# Nanobody variants against an LpdD-like chaperone-like domain-containing protein

The target is an LpdD-like chaperone-like domain-containing protein, or one domain of it: MLFHIHIDTSLIGNDWVFLIRGGRAHIGAVVIAYAHGDKIHCKSLSVPGHREEQLATEMAIYAAHELKQTVTVIMGIHVDHATKQDIQEIIASVHHAMTQEIIRIKAG

The starting nanobody, numbered sequentially along the chain, is: QLQLVESGGGLVQAGGSLRLSCTASGSTYLMGWFRQGPGKEREFVAYIFTLSGPTYYADSVKGRFTISRDNAKNTLYLQMNSLKSEDTAVYYCAAIDDTSGTEQVWGKGTRVTVSS

Modelled complex:
Amino acid sequence: MLFHIHIDTSLIGNDWVFLIRGGRAHIGAVVIAYAHGDKIHCKSLSVPGHREEQLATEMAIYAAHELKQTVTVIMGIHVDHATKQDIQEIIASVHHAMTQEIIRIKAG
Amino acid sequence: QLQLVESGGGLVQAGGSLRLSCTASGSTYLMGWFRQGPGKEREFVAYIFTLSGPTYYADSVKGRFTISRDNAKNTLYLQMNSLKSEDTAVYYCAAIDDTSGTEQVWGKGTRVTVSS
Repeated sequence: MLFHIHIDTSLIGNDWVFLIRGGRAHIGAVVIAYAHGDKIHCKSLSVPGHREEQLATEMAIYAAHELKQTVTVIMGIHVDHATKQDIQEIIASVHHAMTQEIIRIKAG
Repeated sequence: QLQLVESGGGLVQAGGSLRLSCTASGSTYLMGWFRQGPGKEREFVAYIFTLSGPTYYADSVKGRFTISRDNAKNTLYLQMNSLKSEDTAVYYCAAIDDTSGTEQVWGKGTRVTVSS
């Protein structure tokens, strides 16, 4: 099944917000992450019945580490009858899309 | 409570290789290695994301060290090749998990000594 991930990126001051969506998107998780010293801190809230929390948390940590700013990730990804292979493809697609956004942000 | 147990440290000659292991007692988002050399502050070595899989390396180890996971064994590895005296340090396994919320959890560390 072909699946597209979209990321909308916004600034709040120097801090970033990433809205990550795919399929019949409903918000499943929200994560804030930030660096303090040599540690990354994060907090998440997930909507019951949704499984986006792990991936959203990993993307928030990733972006906070790379951008050295506070990051919020809002994620809603839903694919009806997703197989294990579909889920792996979703994970890879989200990571790729976030990497491209981080590259774009760092370029300018 | 997440527990991290490192192993594999020891004495090795410059140019040699060593593999560190770290077994986690529970689920993680991110695992990695830090190190603290004599008289230095703790520094980042490498990270790997548990679900998504990307790896990161400090510039000082890039190309020489490889981080990996065995998800079935919940075990993190650090393969260290072309070791230099400056790699002498206590190496700490670190993780961010879903039970602690916001803080990295540390292992006790394993000592690596690289002799010339």

Nothing here is measured in an experiment: structures and binding effects alike are computational predictions.

(1) S52T leaves predicted affinity about the same. Threonine keeps the serine's backbone and side-chain hydrogen bonds to target E58 and adds packing against target M59 and I91, while binder T50 gains a backbone hydrogen bond to E58. These extra contacts bring no clear benefit, so the starting design remains the template, the best design so far and the parent of the next mutant.

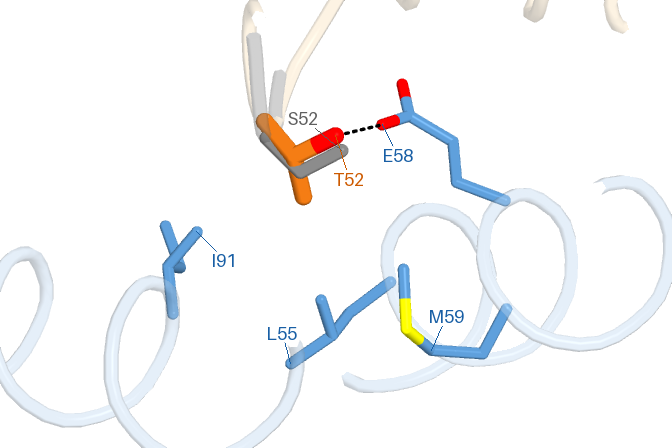
S52T is shown with the old side chain in gray, the new one in orange, and target L55, E58, M59 and I91 in blue. The close-ups each come from a single predicted structure, whose polar contacts are dashed; some don't hold up in repeat predictions, and the text doesn't count them.

(2) The S52H mutant is predicted to bind more weakly. Serine hydrogen-bonds to target E58, but the mutant cannot be placed reliably on the target, so its contacts are unknown. Since threonine is tolerated, this site probably suits a small hydroxyl side chain better than a bulky ring.

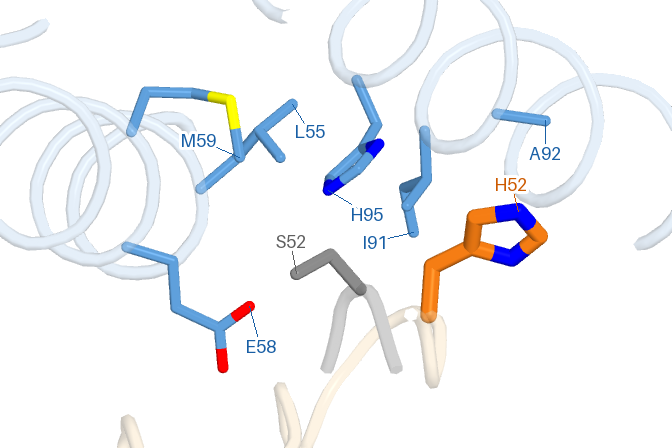
S52H is shown among target E58, M59, I91 and H95.

(3) With L51Y, predicted binding is essentially unchanged. Like leucine, tyrosine lies against target Q54, L55 and I91 and bonds to target E58 through its backbone, so there seems to be room for either. New hydrogen bonds from binder Y47 to target E66, and from binder Y56 to target Y62 and H95, give no net gain. The template keeps leucine.

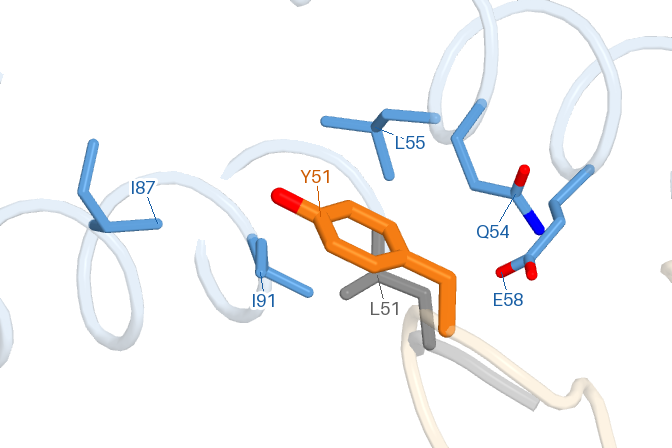
L51Y is shown beside target Q54, L55, E58 and I91.

(4) F49L is predicted to weaken binding. The phenylalanine rests on a helical patch of the target formed by E58, I61 and Y62, whereas the mutant has no dependable bound arrangement. Leucine is also nonpolar, which suggests that the ring's size or flat shape matters here.

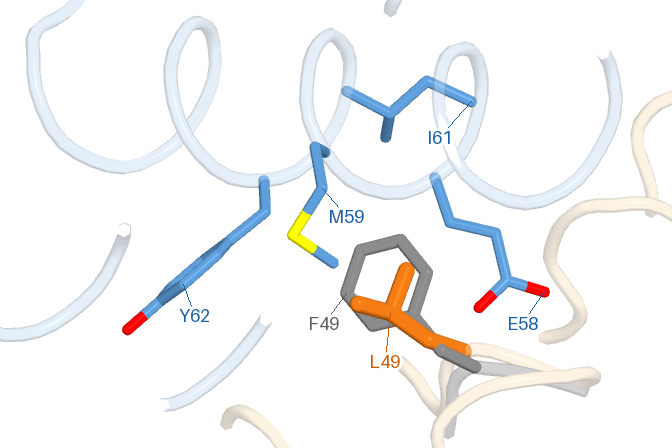
F49L is shown with target E58, M59, I61 and Y62.

(5) Predicted affinity rises with D98Q. Aspartate makes no lasting contact, while the longer, neutral glutamine hydrogen-bonds to target Q54. Binder Y29 also gains packing against target E53, and binder Y56 a hydrogen bond to target Y62. Greater reach may help, as may removing a negative charge near an acidic helix. This mutant becomes the template.

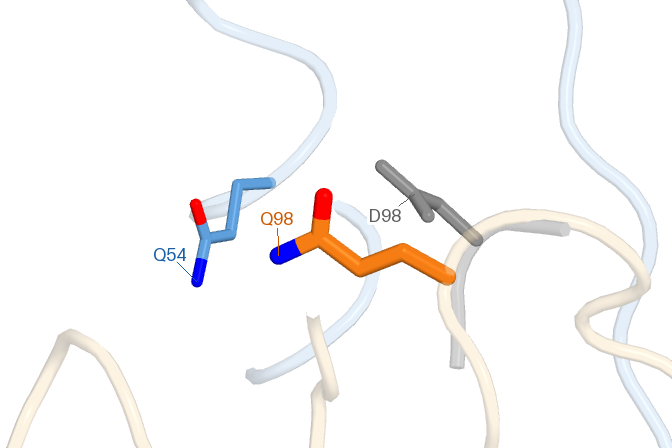
D98Q is shown next to target Q54.

(6) The T102S mutant is predicted to bind more tightly and is carried forward. Threonine makes a backbone hydrogen bond to target H41 and leans on target K43. Serine instead pairs backbone to backbone with target C42, and binder S100 gains a hydrogen bond to the backbone of target S44. Removing the methyl branch plausibly lets the binder's loop align better with this target strand.

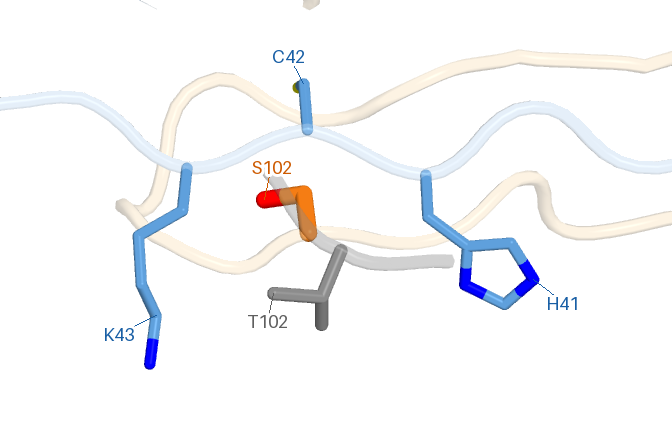
T102S is shown alongside target H41, C42 and K43.

(7) L30V is predicted to strengthen binding. Leucine only grazes target I61, whereas valine packs against it, although binder Y29 loses its packing against target E58. The shorter, branched side chain apparently fits this nonpolar spot better, so closer contact need not require a larger residue. V30 joins the template.

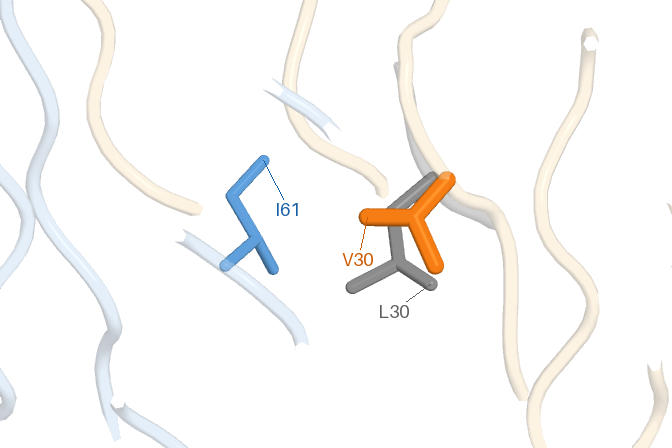
L30V is shown next to target I61.

(8) G101D is superior by the score and is kept. Glycine scarcely meets target C42 and K43, but aspartate packs against K43, and binder E103 gains a salt bridge with target K39. A negative charge may suit this lysine-bearing strand, though D101 itself forms no salt bridge in this model.

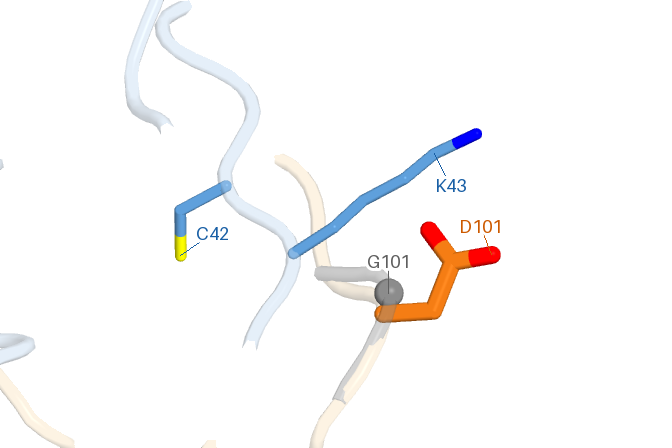
G101D is shown with target C42 and K43.

(9) Y29F makes little difference to predicted affinity, and the template keeps tyrosine. Removing the hydroxyl costs the hydrogen bond and packing with target E53, but the ring still covers target Q54, T57, E58 and I61. The ring therefore seems to supply most of this position's value.

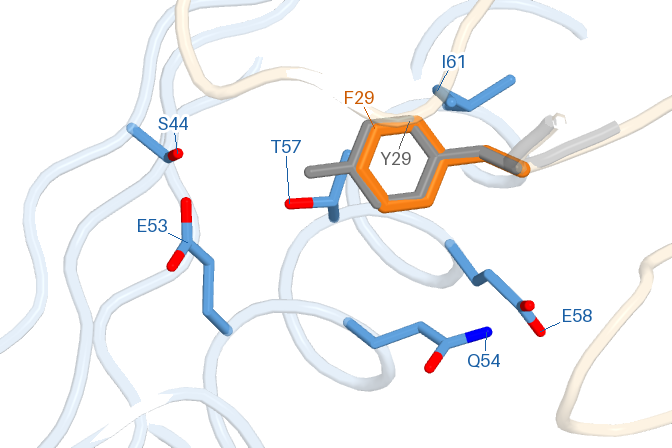
Y29F is shown among target E53, Q54, T57, E58 and I61.

(10) The double mutant carrying T50L and Q104M is predicted to bind worse. Binder position 50 loses its backbone hydrogen bond to target E58, with leucine only brushing that residue and target Q54. M104 retains glutamine's packing against target K39 and backbone pairing with target I40, and adds packing on I40. The lost bond makes T50L a suspect, but the effects of the two mutations cannot be separated.

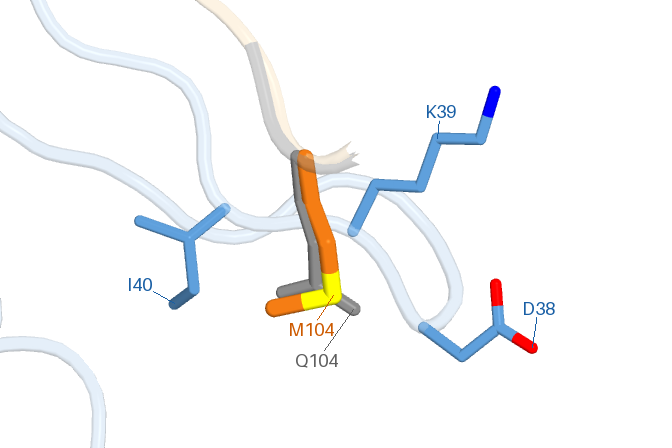
Q104M is shown beside target D38, K39 and I40.

(11) Predicted affinity falls sharply with S102T, which restores the starting residue. Backbone pairing with target C42 gives way to a glancing contact. Binder Y47, T50 and Y56 also lose hydrogen bonds to target H65, E58 and H95, respectively. An extra methyl group here seems able to disturb the seating of the whole nanobody.

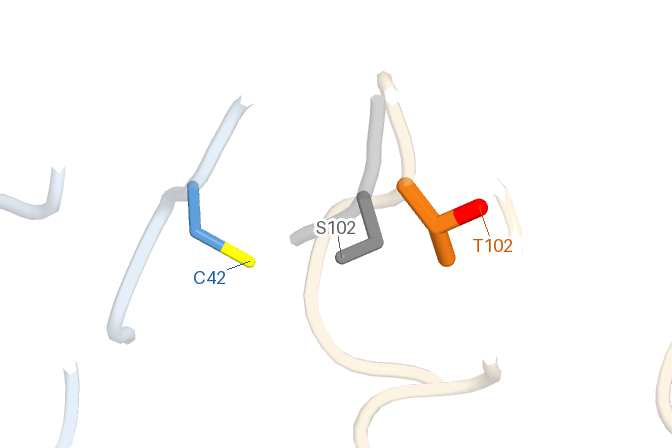
S102T is shown next to target C42.

(12) The S102N mutant is predicted to bind far more weakly than the template. Asparagine packs against target C42 and hydrogen-bonds to its backbone, but serine's backbone-to-backbone bond is gone. Binder S100 also loses its pairing with target S44, D101 its packing on target K43, and E103 its salt bridge with target K39. Despite a new hydrogen bond from binder Q104 to the backbone of target I40, the loop appears to fit the strand poorly.

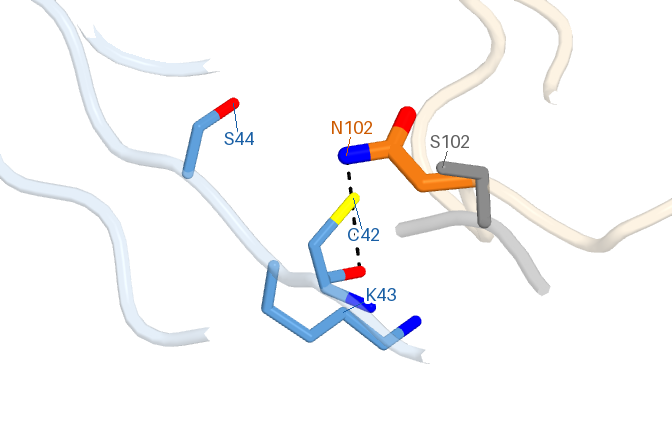
S102N is shown alongside target C42, K43 and S44.

(13) Together, T55A and Y56M are predicted to strengthen binding, and both enter the template. Neither residue at binder position 55 makes steady contact with the target. Y56 packs against target Y62 and hydrogen-bonds to target H95, whereas methionine merely skims Y62. Binder Y47 also loses its hydrogen bond to target H65. The contacts do not explain the gain, and neither mutation can be credited alone.

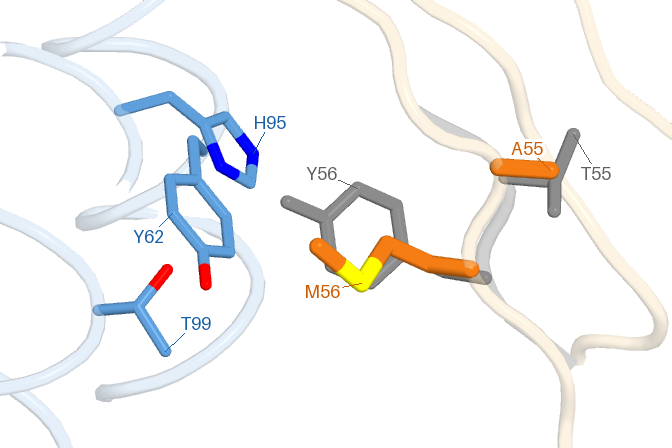
T55A and Y56M are shown with target Y62, H95 and T99.

(14) Q104F is far inferior by the score. Glutamine lies against target K39 and I40 and pairs with the I40 backbone, while phenylalanine keeps only faint contact with I40. Binder S100 and D101 lose their holds on the same strand, and binder Y29 its packing on target E58. New hydrogen bonds from binder T28 and Y47 to target Q54 and H65 do not compensate. The rigid ring probably fits badly beside the strand, where flexible glutamine and methionine both allow pairing.

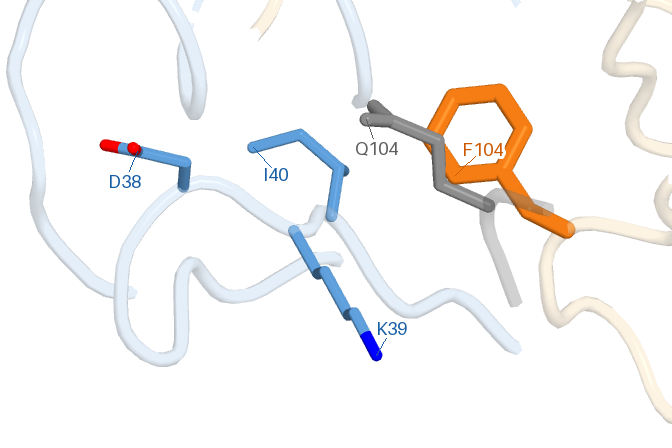
Q104F is shown beside target D38, K39 and I40.

(15) S102H is predicted to weaken binding. Histidine packs against target C42 and K43 and hydrogen-bonds to target S44, and salt bridges form from binder R42 to target D38 and from binder D101 to target K43. Yet the backbone pairings with C42 and S44 vanish, as does binder E103's hydrogen bond to target H41. Every alternative to serine tried here lacks the C42 pairing, suggesting that it outweighs added side-chain contacts.

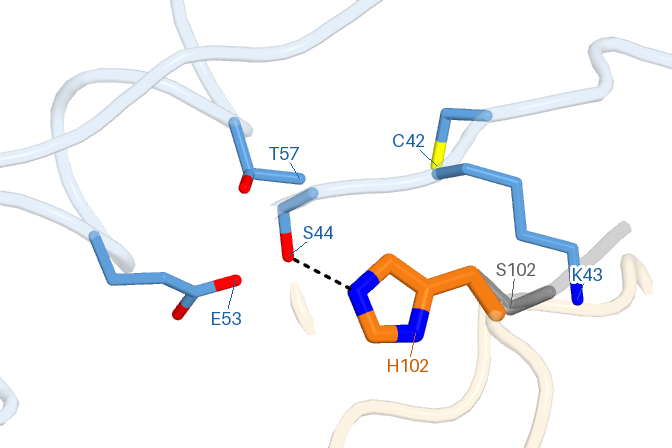
S102H is shown with target C42, K43 and S44.

(16) With F49K, predicted affinity falls steeply. No trustworthy complex emerges, so there are no new contacts to compare with the ring's packing on target E58, I61 and Y62. A flexible, charged lysine is probably a poor substitute for a broad nonpolar face, even with a glutamate nearby.

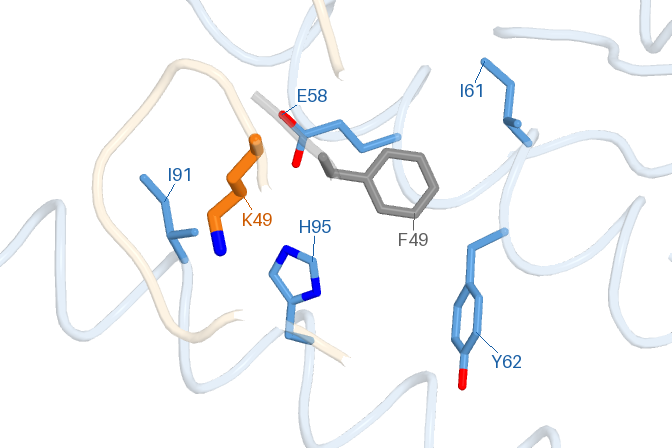
F49K is shown among target E58, I61, Y62, I91 and H95.

(17) The Y29G mutant is predicted to bind much worse. Tyrosine spans target E53, Q54, T57, E58 and I61, while glycine hardly reaches Q54 and E58. Contacts shift elsewhere too: binder Y47 trades its hydrogen bond to target E66 for packing on target I40, which binder Q104 loses. Given that phenylalanine is tolerated, the missing ring is the likely cause, perhaps compounded by glycine's flexibility.

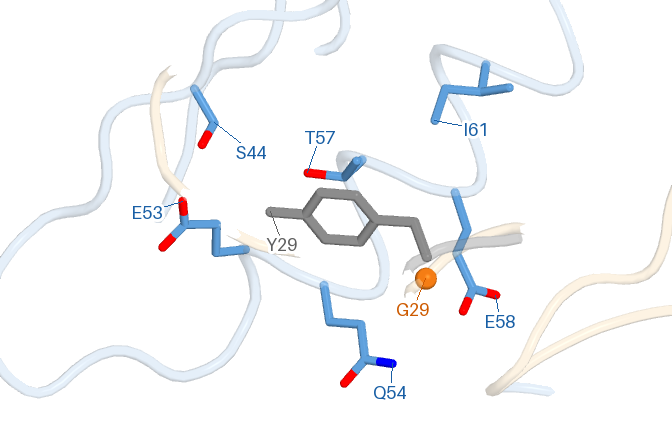
Y29G is shown with target E53, Q54, T57, E58 and I61.

(18) F49H is predicted to weaken binding greatly. The mutant's position on the target is uncertain, so its contacts cannot be read. Histidine is aromatic but smaller and more polar than phenylalanine, which suggests that a ring alone does not satisfy the patch at target E58, I61 and Y62.

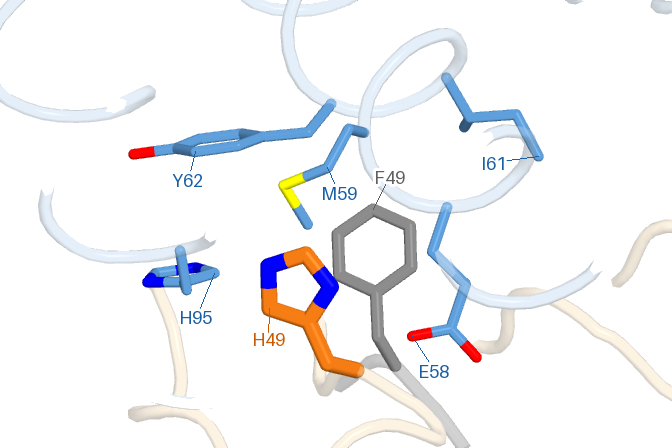
F49H is overlaid on the template's pose, with target E58, I61 and Y62.

(19) Combining F49R with S100E gives a mutant predicted to bind far more weakly. In the template, F49 packs against the target helix and S100 pairs with the backbone of target S44, but the mutant yields no reliable pose. The other substitutions at position 49 make arginine a plausible cause, although S100E is not tested alone and may contribute.

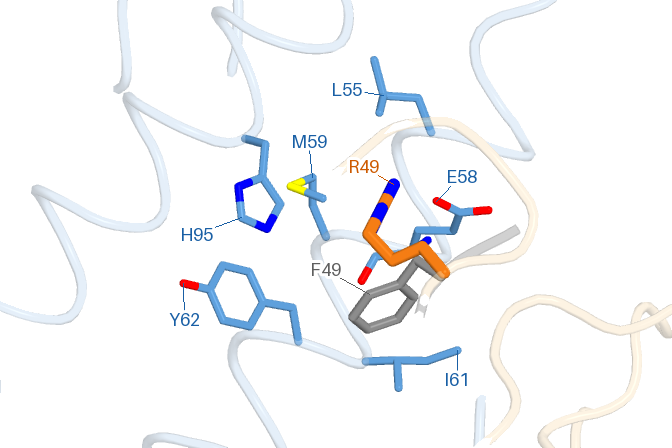
F49R is overlaid on the template's pose, with target E58, M59, I61 and Y62.

The best design overall is mutant 13, which carries L30V, T55A, Y56M, D98Q, G101D and T102S. It is predicted to bind far better than the starting design, and its interface is modelled with confidence. Its sequence is: QLQLVESGGGLVQAGGSLRLSCTASGSTYVMGWFRQGPGKEREFVAYIFTLSGPAMYADSVKGRFTISRDNAKNTLYLQMNSLKSEDTAVYYCAAIDQTSDSEQVWGKGTRVTVSS

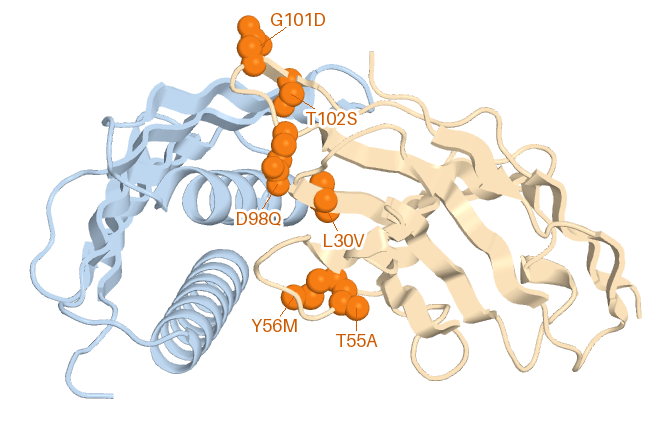
The final complex is shown with the target in pale blue, the binder in pale orange, and side chains that differ from the start as orange spheres.

The predictions favor a binder that engages both the target's helices and its strand from K39 to S44. Against the helices, they favor phenylalanine at binder position 49, tyrosine or phenylalanine at 29, and valine over leucine at 30. These residues and binder I96 all meet target I61. Binder residues 50 to 52 hydrogen-bond to target E58, with leucine or tyrosine acceptable at 51 and serine or threonine at 52. Binder F44, Y47, P54 and W106 add contacts whose importance is untested.

Along the strand, the predictions favor backbone pairing of binder S100, S102 and Q104 with target S44, C42 and I40, respectively. Small serine at 102 and flexible glutamine at 104 suit this arrangement, while the binder's acidic D101 and E103 meet target K43 and K39. Binder Q98 and the A55/M56 pair are also favored, though none makes a firm contact in the final model.

The changes to avoid, on these predictions, are a smaller, polar or charged residue at binder position 49, loss of the ring at 29, histidine at 52, phenylalanine at 104, the T50L/Q104M combination, and side chains larger than serine at 102. Preserving aromatic packing and backbone pairing appears to matter more than adding contacts.